# Nanobody mutations against a nucleotidyltransferase

Target, a nucleotidyltransferase: MIIQTLKDIATRLKRGGIPCMVIGGQAVAVYGRPRFTEDIDITIALTPDEAEKILRAVDESFTILPEDAQRFVRETWVLPLEHRETKVRVDIIFSITPFEREAIEKAREIEIDDVSVPYALPEYLVVQKIMTGRVKDLEDVAGIMEVQGETIDIGEIERLIKTFGAGEEGKAWRNRWKKLKKELKR

Starting nanobody, the first baseline (numbered sequentially): QVQLVESGGGLVQAGGSLRLSCAASGFTSSRIFMWWYRQAPGKEREWVAAIFIRLGLTWYADSVKGRFTISRDNAKNTVYLQMNSLKPEDTAVYYCNVRAVDSGGDTDRYWGQGTQVTVSA

All structures and mutation effects here come from computational predictions, not measurements.

## 1. Asp102His and Thr107His

Are Asp102His and Thr107His together predicted to weaken or strengthen the binder's grip?

Result: They weaken it. In the baseline, Asp102 forms a salt bridge with target Arg134, and Thr107 hydrogen-bonds to target Asp41. The variant cannot be placed reliably, and either mutation could be responsible.

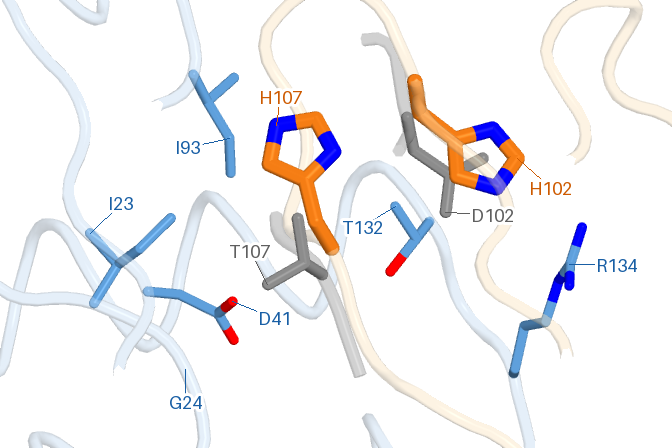
Asp102His and Thr107His near target Arg134 and Asp41, with old side chains gray, new ones orange and target residues blue. Each close-up shows one of several predicted models, with close polar atoms joined by dashes; a bond that most other predictions lack is treated as absent in the text.

## 2. Arg109Asn

Would Arg109Asn be a gain or a loss for predicted binding?

Result: A large loss. Arg109, in the CDR3 loop, forms salt bridges with target Asp39 and Asp91. Short, neutral asparagine cannot supply that charge, which may be why no dependable binding mode emerges.

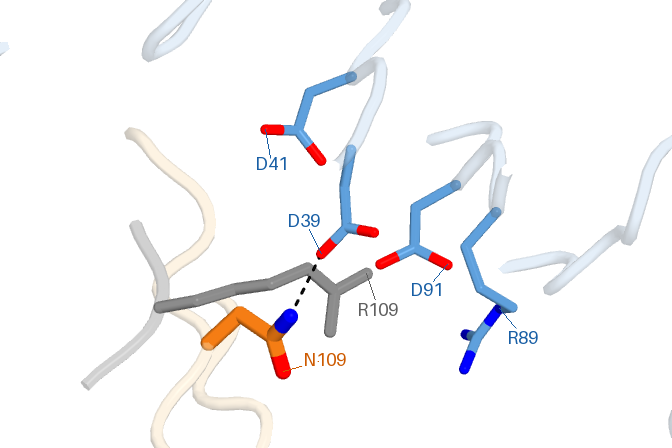
Arg109Asn with target Asp39 and Asp91.

## 3. Phe52Ile and Tyr110Ile

Is the variant with Phe52Ile and Tyr110Ile expected to bind less well than the baseline?

Result: Yes, far less well. Phe52 in CDR2 rests against target Thr76, and Tyr110 in CDR3 against target Arg134. Isoleucine lacks their broad, flat faces, but the variant's placement is uncertain and neither mutation can be singled out.

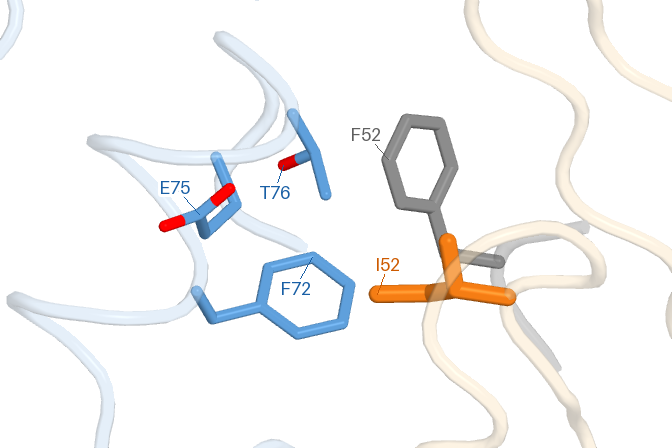
Phe52Ile with target Phe72, Glu75 and Thr76.

## 4. Arg31Lys

Does Arg31Lys weaken or strengthen the modelled grip?

Result: It weakens it greatly, leaving no trustworthy pose. Arg31 in CDR1 hydrogen-bonds to the backbone of target Thr76. Lysine keeps the charge, so arginine's reach and hydrogen-bonding geometry are probably what count.

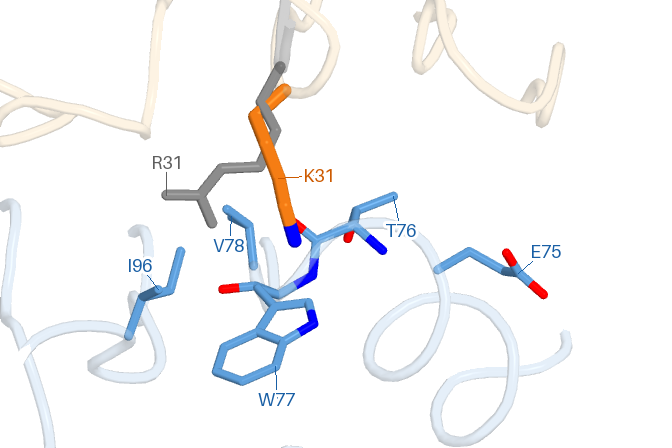
Arg31Lys laid onto the baseline's pose, near target Thr76.

## 5. Phe52Ser and Arg99Trp

Would Phe52Ser with Arg99Trp be a gain or a loss for computed binding?

Result: A large loss, again without a reliable pose. Serine removes the ring lying against target Thr76. Tryptophan puts neutral bulk where Arg99 pairs with target Asp41 and Asp91. Either could be costly.

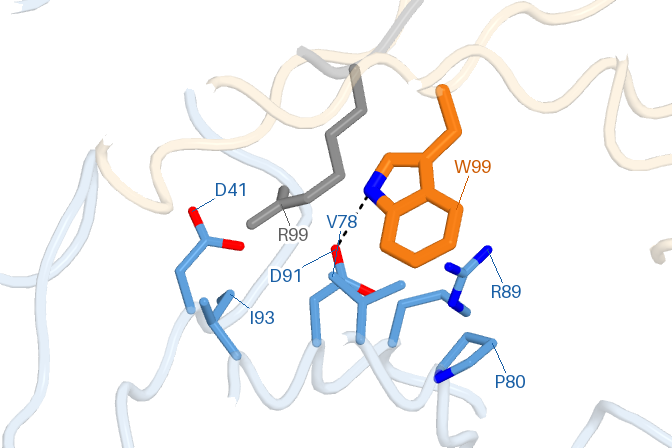
Arg99Trp with target Asp41 and Asp91.

## 6. Gly105Leu

Is the Gly105Leu variant predicted to bind less well than the baseline?

Result: No, it binds far better and becomes the baseline. Gly105 in CDR3 only grazes the target, whereas leucine nestles against target Met21, Phe99, Ala103, Tyr124 and Gln128. Filling this largely hydrophobic pocket probably drives the gain. Nearby, binder Ser103 and the Gly104 backbone gain hydrogen bonds to target Gln128 and Thr43, respectively.

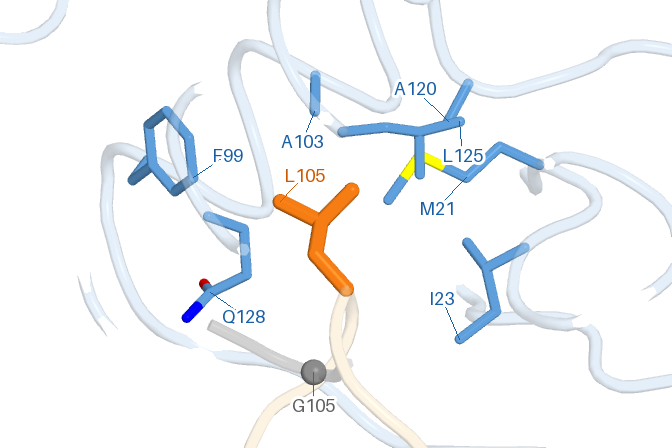
Gly105Leu with target Met21, Phe99, Ala103 and Gln128.

## 7. Leu55Ser

Should we expect Leu55Ser to weaken or strengthen the grip?

Result: It strengthens the predicted grip and is carried forward. Leu55 in CDR2 leans on target Glu75, while serine hydrogen-bonds to it. A hydroxyl plausibly suits this charged neighbour better than a greasy side chain does.

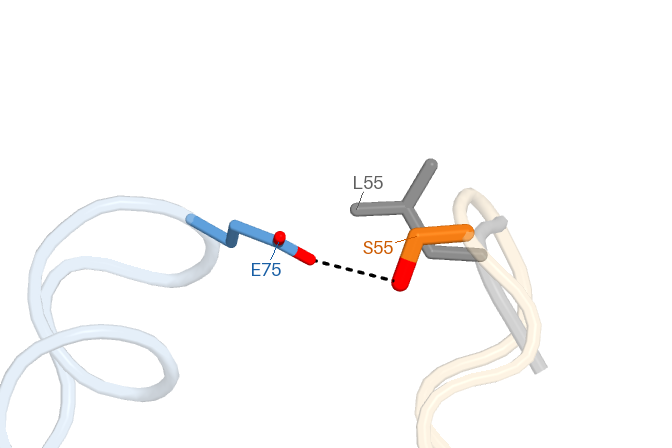
Leu55Ser with target Glu75.

## 8. Phe52Trp and Leu57Tyr

Would Phe52Trp with Leu57Tyr be a gain or a loss for predicted binding?

Result: A large loss. Trp52 still meets target Thr76, and Tyr57 keeps leucine's contact with target Phe72 but loses that with Glu75. The larger rings may crowd CDR2, though this small contact change hardly explains the drop.

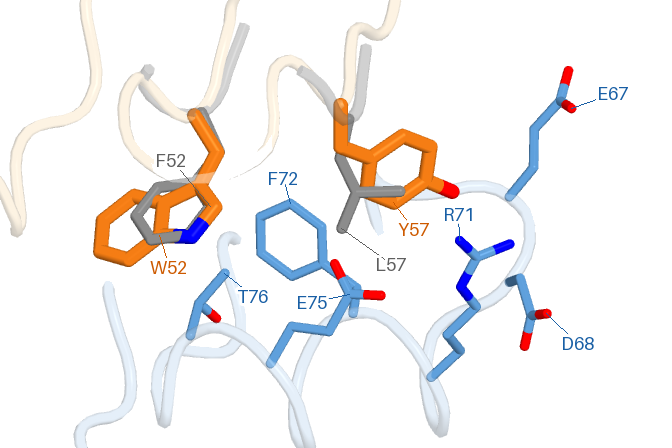
Phe52Trp and Leu57Tyr with target Phe72, Glu75 and Thr76.

## 9. Ser30Asp

Is the Ser30Asp variant expected to bind less well than the baseline?

Result: Yes, far less well. Neither side chain at this CDR1 position consistently touches the target. Elsewhere, binder Val101 and Asp106 lose packing against target Ile93 and Gln128, respectively, but the contacts offer no direct explanation.

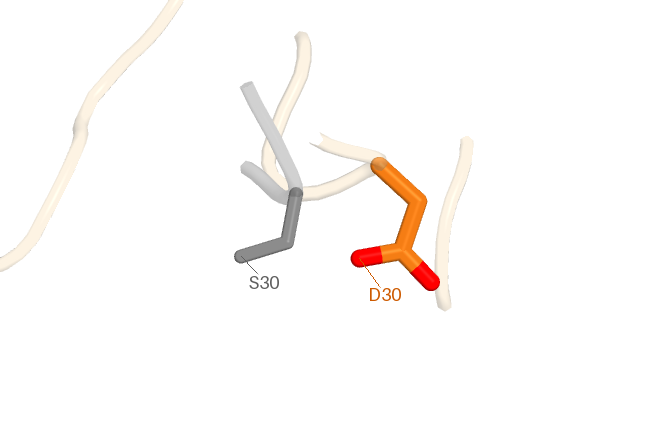
Ser30Asp, with no target residue close enough to draw.

## 10. Arg99Lys and Asp108Glu

Do Arg99Lys and Asp108Glu together weaken or strengthen the computed grip?

Result: They strengthen it, and both join the baseline. Lys99 keeps the salt bridges to target Asp41 and Asp91 and adds Asp39. The longer Glu108 retains target Lys136 and also reaches target Arg35, though it lies near the like-charged Asp140. Wider charge pairing may outweigh binder Arg109 losing its bridge to target Asp41, but the credit cannot be divided.

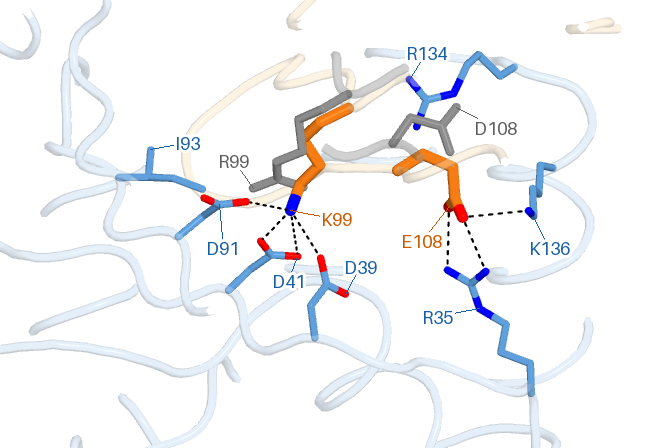
Arg99Lys and Asp108Glu with target Arg35, Asp39, Asp41, Asp91 and Lys136.

## 11. Asp106Tyr and Glu108Trp

Would Asp106Tyr with Glu108Trp be a gain or a loss for modelled binding?

Result: Neither, so the baseline stays. Asp106's salt bridges to target Lys129 and Arg134 disappear, as do Glu108's to target Arg35 and Lys136. In exchange, Tyr106 hydrogen-bonds to target Arg134 and Asp137, and Trp108 lies against Arg134. These contacts, plus relief from like-charge repulsion, seem to offset the loss.

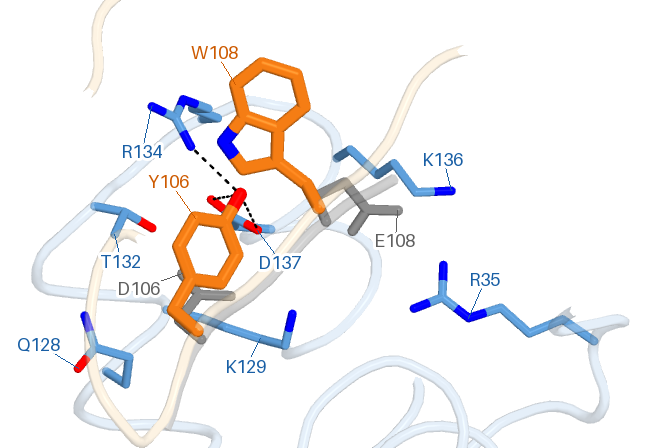
Asp106Tyr and Glu108Trp with target Arg35, Lys129, Arg134, Lys136 and Asp137.

## 12. Thr107His

Is the variant with Thr107His alone predicted to bind less well than the baseline?

Result: Yes, less well. Thr107 touches target Ile23 and hydrogen-bonds to target Asp41. Histidine presses against target Asp41, Asp91 and Ile93 without that bond, and binder Val101 loses target Val78 and Ile93. A small hydroxyl-bearing residue apparently fits better, which may also partly explain variant 1.

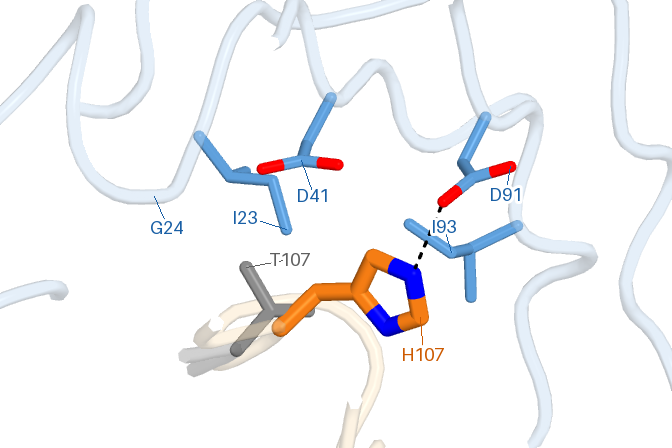
Thr107His with target Ile23, Asp41, Asp91 and Ile93.

## 13. Leu57Gly and Ser103His

Are Leu57Gly and Ser103His together expected to weaken or strengthen the grip?

Result: They weaken it. Glycine gives up Leu57's packing against target Phe72, and His103 only brushes target Gln128, to which serine hydrogen-bonds. Binder Leu105 also loses target Ala103. Either mutation may account for the decline.

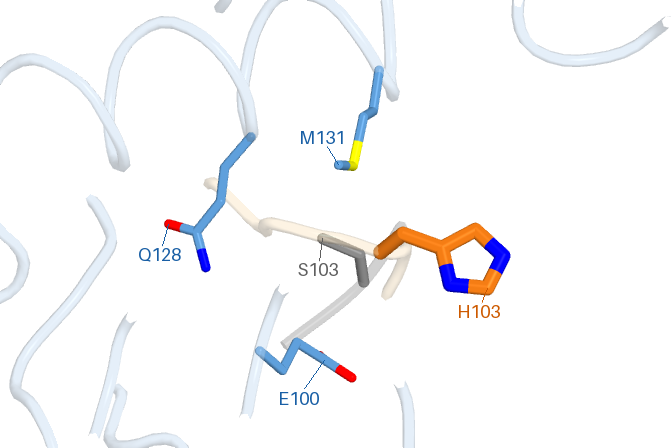
Ser103His with target Glu100, Gln128 and Met131.

## 14. Phe52Gly

Would Phe52Gly be a gain or a loss for predicted binding?

Result: A loss. Glycine cannot keep the ring's contact with target Thr76, and new contacts from binder Trp47 and Trp59 do not compensate. Phenylalanine seems the best fit tried, although the isoleucine, serine and tryptophan variants each carry a second mutation.

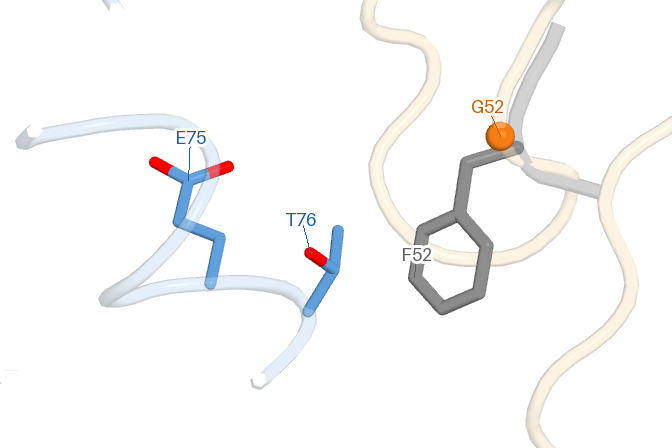
Phe52Gly with target Glu75 and Thr76.

## 15. Arg31Leu and Phe33Tyr

Is the variant with Arg31Leu and Phe33Tyr predicted to bind less well than the baseline?

Result: Yes, far less well. Leu31 loses the hydrogen bond to the backbone of target Thr76. Tyr33 makes its own bond to that backbone and keeps phenylalanine's packing against target Phe72, Thr76 and Val78. Variant 4 makes the missing arginine the likelier cause, but tyrosine is untested alone.

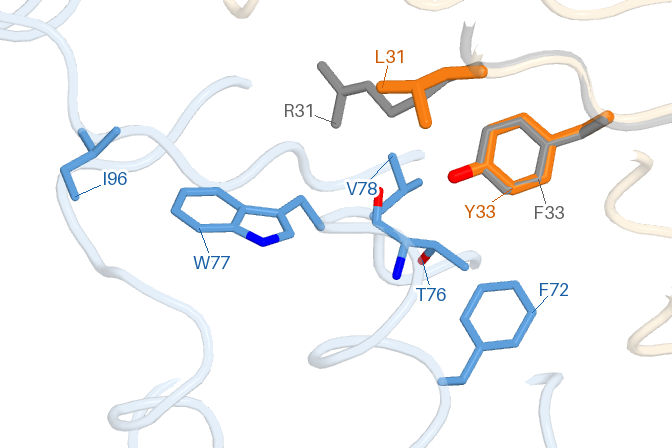
Arg31Leu and Phe33Tyr with target Phe72, Thr76 and Val78.

## 16. Thr28Phe

Does Thr28Phe weaken or strengthen the modelled grip?

Result: Neither; it is essentially unchanged, and the baseline stays. Both side chains at this CDR1 position merely skim target Arg134, so the ring presumably finds little to hold.

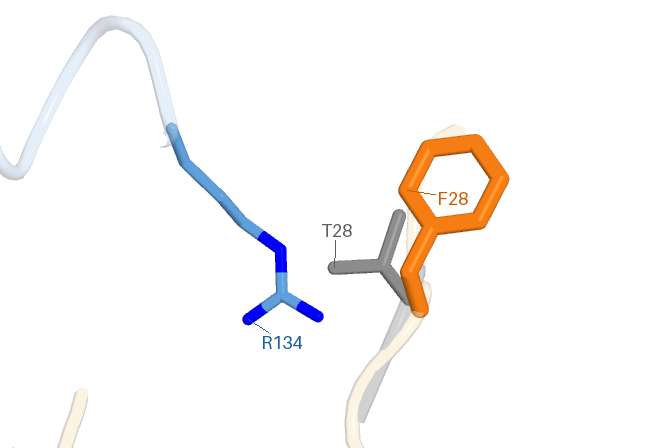
Thr28Phe with target Arg134.

## What this target wants

The best design carries Leu55Ser, Arg99Lys, Gly105Leu and Asp108Glu. It has a confidently modelled interface and is predicted to bind far better than the start.

Final nanobody: QVQLVESGGGLVQAGGSLRLSCAASGFTSSRIFMWWYRQAPGKEREWVAAIFIRSGLTWYADSVKGRFTISRDNAKNTVYLQMNSLKPEDTAVYYCNVKAVDSGLDTERYWGQGTQVTVSA

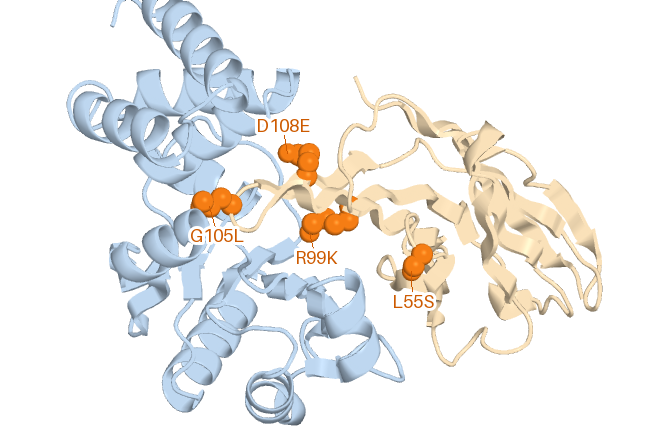
The final complex, target pale blue and binder pale orange, with changed side chains as orange spheres.

In CDR3, the predictions favor hydrophobic Leu105 in the target's Met21, Phe99 and Tyr124 pocket, the largest single gain. They favor positive charges at binder positions 99 and 109, facing the target's acidic Asp39, Asp41 and Asp91 patch, and small, polar Thr107 beside it. Binder positions 106 and 108 accept acids or, changed together, aromatics.

Around target Phe72 and Thr76, the predictions favor binder Arg31 and Phe52, with Phe33, Leu57 and Trp59 supplying further packing. Polar Ser55 is preferred to leucine, although its hydrogen bond does not persist in the final model.

The predictions argue against replacing binder Arg31, even with lysine, neutralizing Arg109, removing Phe52's ring, putting histidine at 107, or placing aspartate at 30.